Stepwise changes to a minibinder for the CUB domain of Seizure protein 6 homolog

The target is the CUB domain of human Seizure protein 6 homolog.

Target sequence: CGGVIRNATTGRIVSPGFPGNYSNNLTCHWLLEAPEGQRLHLHFEKVSLAEDDDRLIIRNGDNVEAPPVYDSYEVEYLPIEGLLSSGKHFFVELSTDSSGAAAGMALRYEAF

Starting binder sequence: NELERYMRLYMKTFRKAQRLFPWMIRVYRRVRAGAGSGSPQQEQDMRLLRFLIRNFIFILNRMRNLAREIRRLLAAQ

Predicted starting complex, target first:
Amino acid sequence: CGGVIRNATTGRIVSPGFPGNYSNNLTCHWLLEAPEGQRLHLHFEKVSLAEDDDRLIIRNGDNVEAPPVYDSYEVEYLPIEGLLSSGKHFFVELSTDSSGAAAGMALRYEAF
Amino acid sequence: NELERYMRLYMKTFRKAQRLFPWMIRVYRRVRAGAGSGSPQQEQDMRLLRFLIRNFIFILNRMRNLAREIRRLLAAQ
């Protein structure tokens, strides 16, 4: 699950099964790449994760080592204004473990 | 029981604050290092710092409310 979205002008990424519950033991990665010279605005449409087991991380960059700008395990609520990348990439990771499920997530992106 | 549930929730919330604080400090340091630059990275770090501070305050308020409930339950024993 996941994928690479190049020339990400506008669109939406969702967890498997959304709006229905996601499966256990998922590790999904999305790389969002804006067109040349542009940045990304990422809006949280919905995030509903099982409390203790599942995690959504969004990183400002193109890989798993890029600095996080959102981590569902670390914060209590969603940033109402969304996220802005500093360059042309966001790297999104959804991981679920062996128990618990919920509706997952839906994120909207736009290049600017 | 209810007391045990609140105590577990309090400890869970406390651990979240413990994890969030170092992240907030790392972002604060980046904001200071880029002060006055006006760069996209500075803009993003400023937005993130404000978000993390608001989250940290929210977590502290939740802990205060949980402590109040725990005290109330202990007084009822």

Every structure and binding outcome described here is predicted by computation rather than measured.

Step 1. The starting binder is the first template, meaning the best design so far. What does the replacement R54V do in its second helix?

Prediction: The modelled interaction gets weaker. Binder Arg54 hydrogen-bonds through its backbone to target Tyr77, whereas Val54 has no lasting contact, although neighbouring Asn55 gains a bond to the backbone of that tyrosine. Valine's short reach or its poorer fit to a helix may be responsible. The template stays.

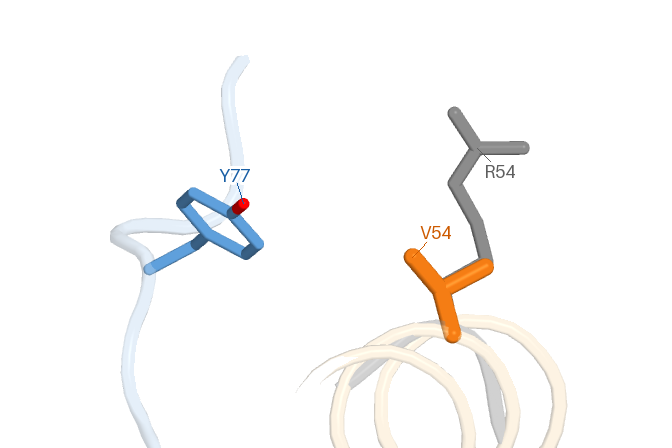
R54V near target Tyr77, with the old side chain in gray, the new one in orange and the target in blue. Dashes in these pictures mark polar contacts in a single prediction; the description keeps to bonds found in a majority of the models.

Step 2. How does the template respond to L48Q, F58L and I59M, all in the second helix?

Prediction: The variant is expected to be a stronger binder. Its Gln48 still rests against target Val69 and adds a hydrogen bond to that residue's backbone, which a leucine side chain cannot make. Binder Leu58 keeps target Tyr77 but leaves Glu76, while the flexible Met59 reaches target Val75 as well as Glu76. Elsewhere, binder Arg50 gains a salt bridge to target Glu81. This step cannot divide the credit, and all three replacements enter the template.

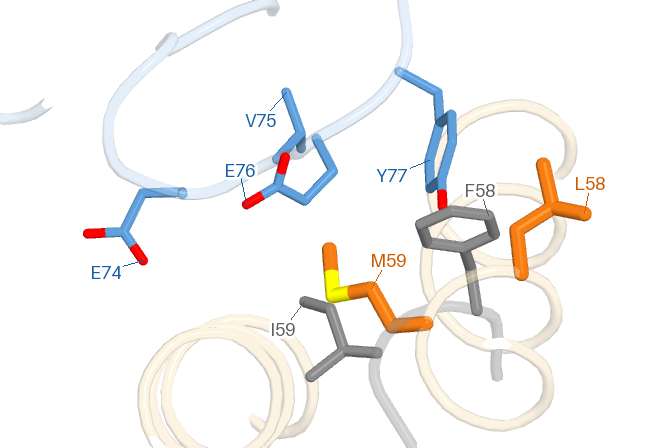
I59M and F58L beside target Glu74, Val75, Glu76 and Tyr77.

Step 3. What follows from R47L alone, in the same helix?

Prediction: This replacement is predicted to strengthen binding. Binder Arg47 forms a salt bridge with target Glu81 and hydrogen bonds to the backbone of Glu81 and Gly82. Leucine gives these up but still lies against target Glu81, Leu83 and Leu84. A nonpolar side chain probably suits this leucine-rich patch better than a charge that must shed water to enter it. Leu47 is carried forward.

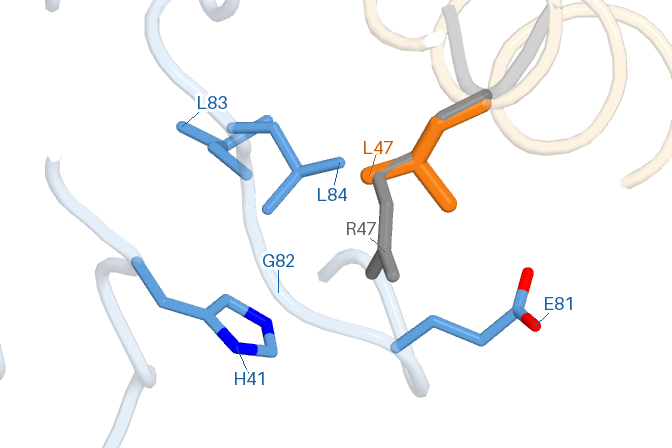
R47L with target His41, Glu81, Gly82, Leu83 and Leu84.

Step 4. What happens when K16D in the first helix joins P40H and Q44I in the second?

Prediction: The modelled interaction gets much weaker. The variant cannot be placed reliably on the target, so its contacts are unknown. In the template, Lys16 pairs with target Glu76 and bonds to the backbone of Ser72 and Val75. Aspartate would plausibly be repelled there, though the other replacements may contribute. None is kept.

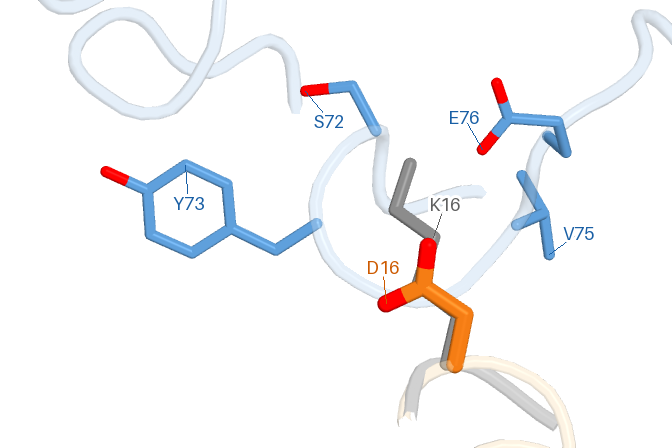
K16D laid onto the template's pose, near target Ser72, Tyr73, Val75 and Glu76.

Step 5. How does a variant with R19M, P40V and E43Y compare with the template?

Prediction: It is inferior by the score. In the first helix, Met19 still touches target Glu74 but lacks arginine's salt bridge to it and its hydrogen bond to the Tyr73 backbone. In the second, Val40 only grazes target Arg39, and Tyr43 loses glutamate's salt bridge to that arginine. Losing charge pairs on both helices is a likely cause. The template is unchanged.

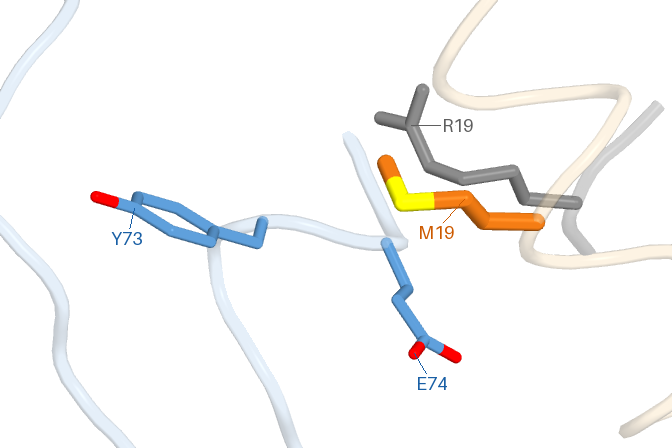
R19M next to target Tyr73 and Glu74.

Step 6. What is the effect of L20G and W23R in the first helix, with M63L in the second?

Prediction: Together they are predicted to be helpful. Binder Trp23 lies across target Val69, Tyr70, Asp71 and Glu74; Arg23 instead touches target Pro68 and forms a salt bridge with Glu74, while binder Arg19 loses its own bridge to that glutamate. Binder position 20 hardly meets the target before or after, and position 63 has no stable contact. A positive charge may suit this acidic loop, but its effect is not isolated. This variant becomes the template.

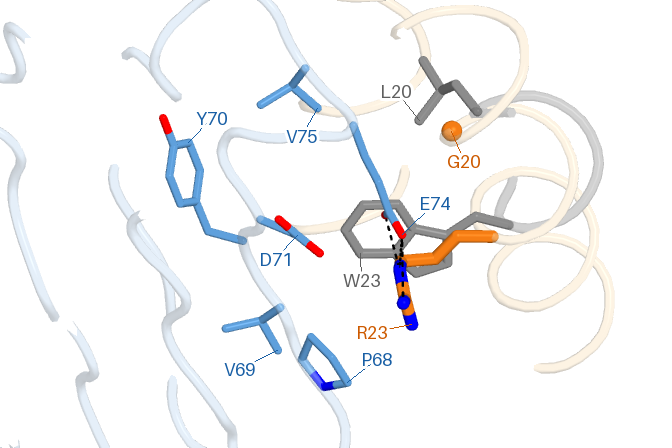
W23R and L20G with target Pro68, Val69, Tyr70, Asp71, Glu74 and Val75.

Step 7. Where do R23P, Q41E and R50Y take the design?

Prediction: They are predicted to weaken binding greatly. Binder Pro23 loses the salt bridge to target Glu74, Tyr50 loses the one to target Glu81, and Glu41 touches target Ser86 without the former hydrogen bond. The binder thus becomes less positive opposite an acidic surface, and proline may also distort the first helix. The variant is dropped.

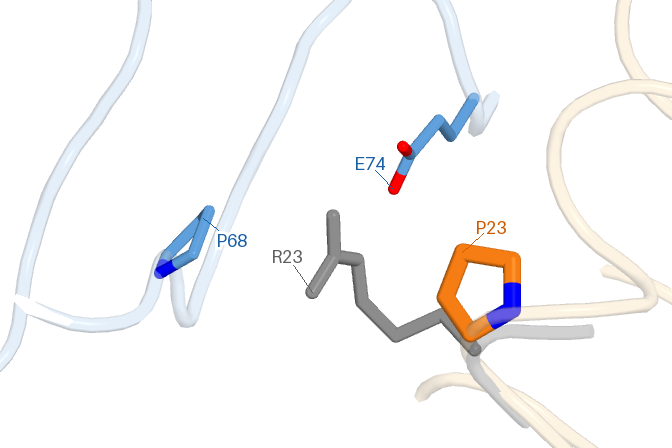
R23P beside target Pro68 and Glu74.

Step 8. What comes of combining K12E, P40V and L52D?

Prediction: A far weaker binder is expected, and no trustworthy bound arrangement emerges. In the template's first helix, Lys12 touches target Glu51 and pairs with Glu76, so glutamate there would face like charges. Binder Asp52 would put another negative charge where leucine lightly brushes target Val75. Either could matter, as could the loss of binder Pro40. The template stands.

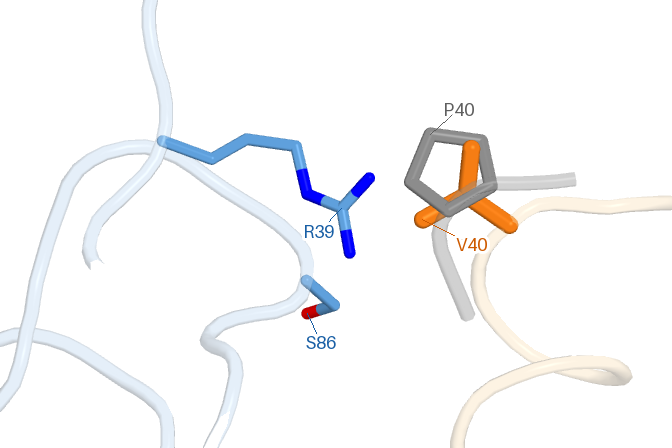
P40V with target Arg39 and Ser86.

Step 9. How do L9R, T13N and R19Y, all in the first helix, affect the interaction?

Prediction: The modelled interaction weakens. Binder position 9 makes no stable contact either way, and Asn13 scarcely reaches target Glu76. Binder Tyr19 loses arginine's hydrogen bond to the target Tyr73 backbone and only skims Tyr73 and Glu74, while binder Arg23 also loses its packing. A looser hold on this loop may explain the result, and the template is retained.

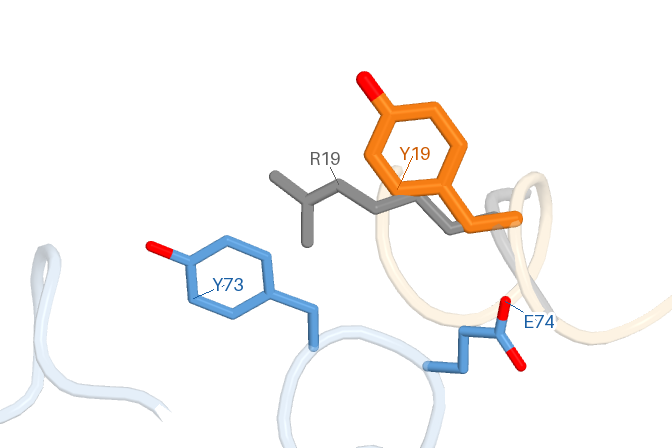
R19Y near target Tyr73 and Glu74.

Step 10. What should be expected of R23H, L47S and L52A?

Prediction: The set is predicted to be very harmful. Binder His23 touches target Glu74 without a salt bridge, as fits a mostly uncharged side chain. Binder Ser47 no longer covers target Glu81, Leu83 and Leu84, and Ala52 loses a faint contact with target Val75. New hydrogen bonds from binder Gln44 and Gln48 to the target backbone apparently cannot offset the lost charge and nonpolar surface. Nothing is carried forward.

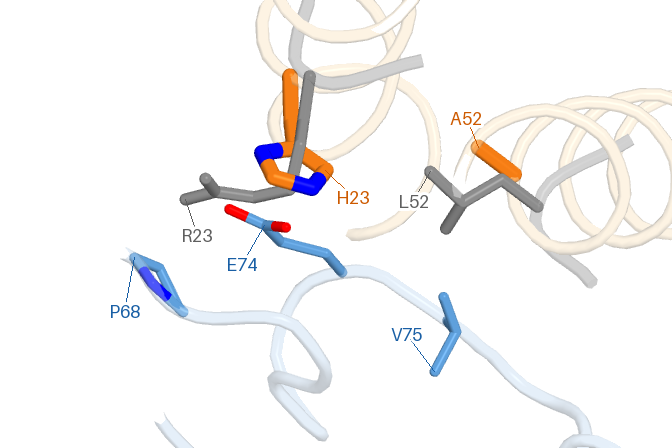
R23H and L52A with target Pro68, Glu74 and Val75.

Step 11. What does L58F, a return to the starting residue, do by itself?

Prediction: It is predicted to weaken binding. Binder Phe58 touches target Glu76 as well as Tyr77, whereas leucine touches only Tyr77, but binder Lys12 loses its salt bridge to Glu76. The ring may crowd a glutamate better served by charged partners. This single replacement shows that leucine is favored in the present template, so Leu58 stays.

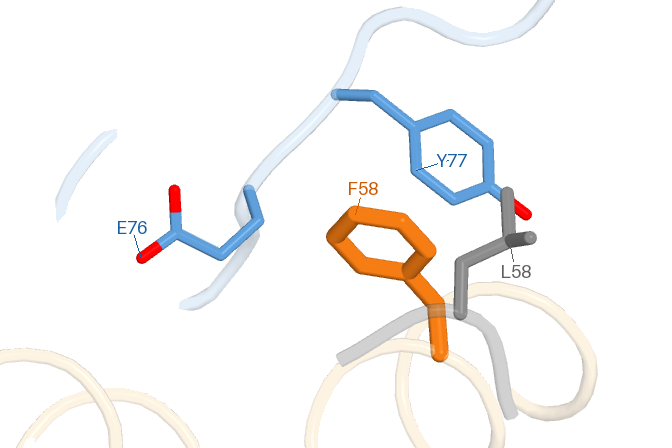
L58F beside target Glu76 and Tyr77.

Step 12. How does the template fare with L9P, Q48N and L52R added?

Prediction: By the score, the variant is inferior. Binder Asn48 bonds to the backbone of target Val69 instead of Pro68 and loses glutamine's packing. Binder Arg52 gains a salt bridge to target Glu74, while Lys12 switches its bridge from target Glu76 to Asp52. These exchanges do not clearly explain the result; Pro9 may unsettle the first helix without touching the target. The template remains.

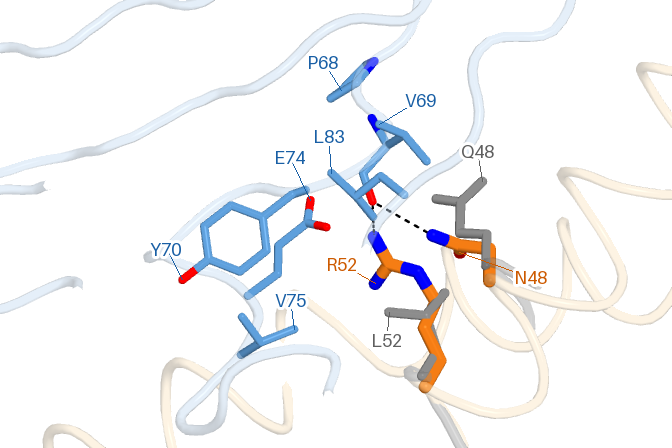
Q48N and L52R among target Pro68, Val69, Tyr70, Glu74, Val75 and Leu83.

Step 13. What results from R19K, P40D and L58W?

Prediction: Binding is predicted to weaken sharply, with no dependable placement of the binder. Judging from the template, Lys19 may not reproduce arginine's fit against target Tyr73 and Glu74, and Asp40 removes the proline that rests on target Arg39 and Ser86. Binder Trp58 is also bulkier than the phenylalanine just tried. The causes cannot be separated, and all three are discarded.

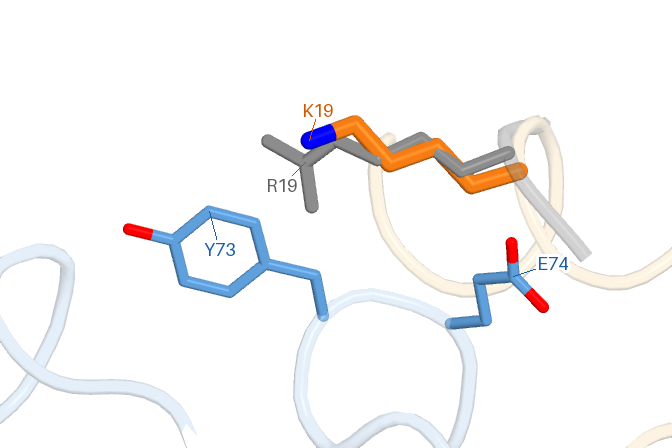
R19K laid onto the template's pose, beside target Tyr73 and Glu74.

Step 14. How do K16P, R19N and P40V act together?

Prediction: The modelled interaction becomes far weaker. Binder Pro16 touches target Glu74 and Val75 but loses lysine's salt bridge to Glu76 and its bonds to the target backbone. Binder Asn19 keeps the hydrogen bond to target Tyr73, while Val40 keeps target Ser86 and lets go of Arg39. Trading a well-connected lysine for a helix-breaking residue is a plausible contributor. The template holds.

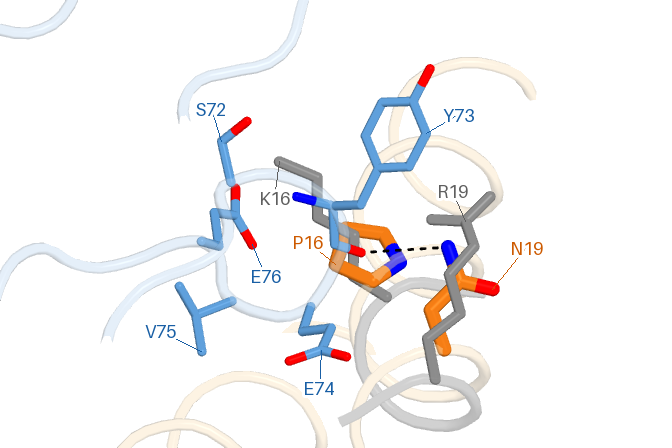
K16P and R19N along the target loop from Ser72 to Glu76.

Step 15. What is the outcome of K16Y, E43W and F51Y?

Prediction: This variant is far inferior by the score, and its position on the target is uncertain. In the template, Phe51 nestles among target Tyr70, Val75, Leu78 and Pro79, a largely nonpolar site where an added hydroxyl could be costly to bury. The other replacements remove salt-bridge partners of target Glu76 and Arg39, so the hydroxyl cannot be singled out. The variant is set aside.

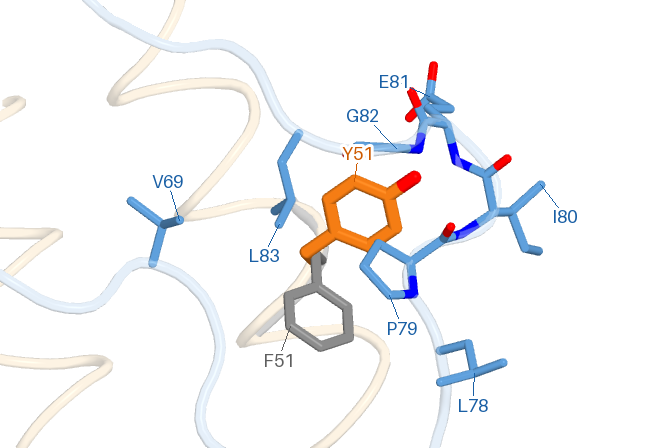
F51Y laid onto the template's pose, with target Val69 and Leu78 through Leu83.

Step 16. What do K12F, K16R and Q48N do as a group?

Prediction: They are predicted to be harmless, with no clear gain. Binder Phe12 lies against target Glu51 and Asp52 but has no salt bridge. Binder Arg16 preserves the bonds to the backbone of target Ser72 and Val75, adds one to that of Glu51, and pairs with Asp52 instead of Glu76. Binder Asn48 again bonds to the target Val69 backbone. Arginine seems able to stand in for lysine at position 16, but the template does not change.

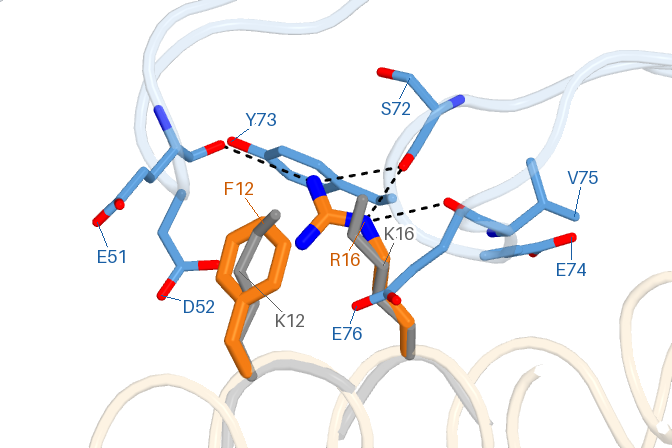
K16R and K12F with target Glu51, Asp52 and Ser72 through Glu76.

Step 17. How does the single replacement L47V compare?

Prediction: The modelled interaction is about as strong as before. Binder Val47 no longer reaches target Glu81 but still sits against Leu83 and Leu84. Taken with the arginine and serine variants, this suggests that nonpolar contact with those leucines is what matters here. The template keeps Leu47.

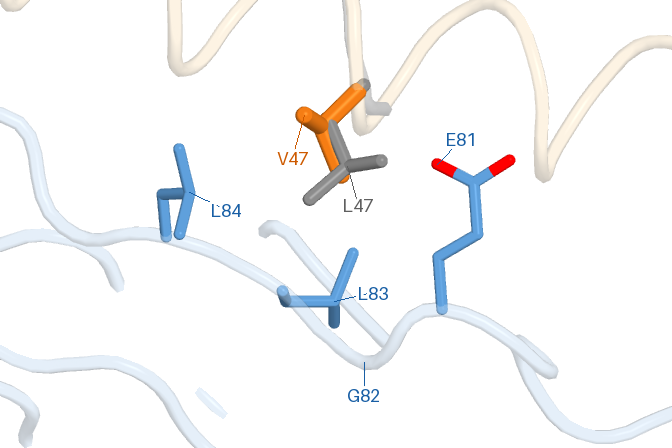
L47V beside target Glu81, Gly82, Leu83 and Leu84.

Step 18. What happens with P40T, R54E and R62K in the second helix?

Prediction: The variant is expected to be a weaker binder. Its Thr40 still touches target Arg39 and Ser86, and Lys62 preserves the salt bridge to target Glu76. Binder Glu54, however, loses arginine's contact with target Ile80, and binder Lys12 loses its bridge to Glu76. Position 54 is a reasonable suspect, since losing that arginine alone is also unfavorable in step 1. These replacements are not adopted.

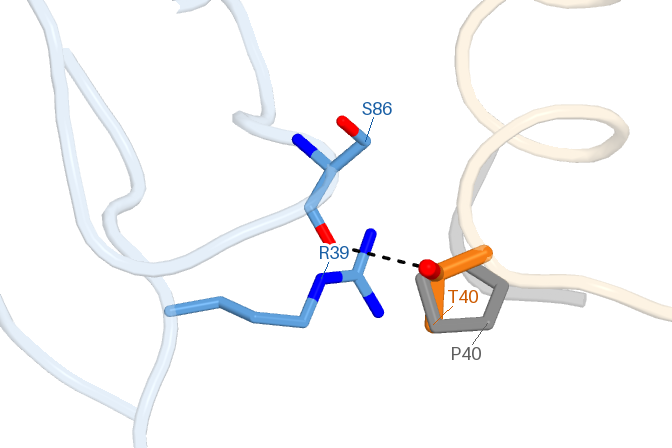
P40T next to target Arg39 and Ser86.

The best design overall is the template from step 6, carrying L20G, W23R, R47L, L48Q, F58L, I59M and M63L. It is expected to be a much stronger binder than the starting design, and its interface is predicted with confidence.

Final binder sequence: NELERYMRLYMKTFRKAQRGFPRMIRVYRRVRAGAGSGSPQQEQDMLQLRFLIRNFILMLNRLRNLAREIRRLLAAQ

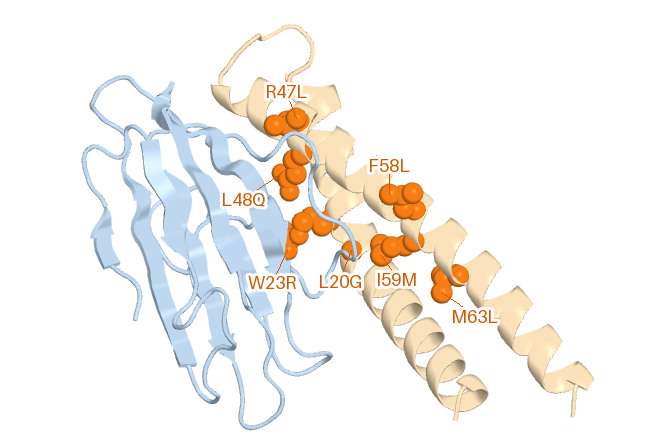
The whole final complex, with the target in pale blue, the binder in pale orange and side chains that differ from the start as orange spheres.

What does this target want from a binder? The predictions favor long, positive side chains facing the target loop that holds Glu74 and Glu76: lysine or arginine at binder position 16 and arginine at 19 and 23, supported by Arg62 and the apparently more replaceable Lys12. Much of this evidence comes from combined replacements, so individual roles remain inferences.

Along the second helix, they favor nonpolar contact: leucine or valine at 47 against target Leu83 and Leu84, and leucine rather than an aromatic ring at 58 against target Tyr77. The best design also sets Phe51 among target Tyr70, Val75, Leu78 and Pro79, with Met59 on target Val75 through Tyr77. Around these, binder Gln48 and Asn55 hydrogen-bond to the target backbone, Arg50 and Arg54 meet target Glu81 and Ile80, and Pro40, Gln41 and Glu43 hold target Arg39 and Ser86.

The predictions argue against new acidic residues opposite the target's glutamates, new prolines in the first helix, polar side chains at 47, and giving up Arg54. Every variant that replaces binder Arg19, Pro40 or Leu52 also fares worse, though always alongside other changes.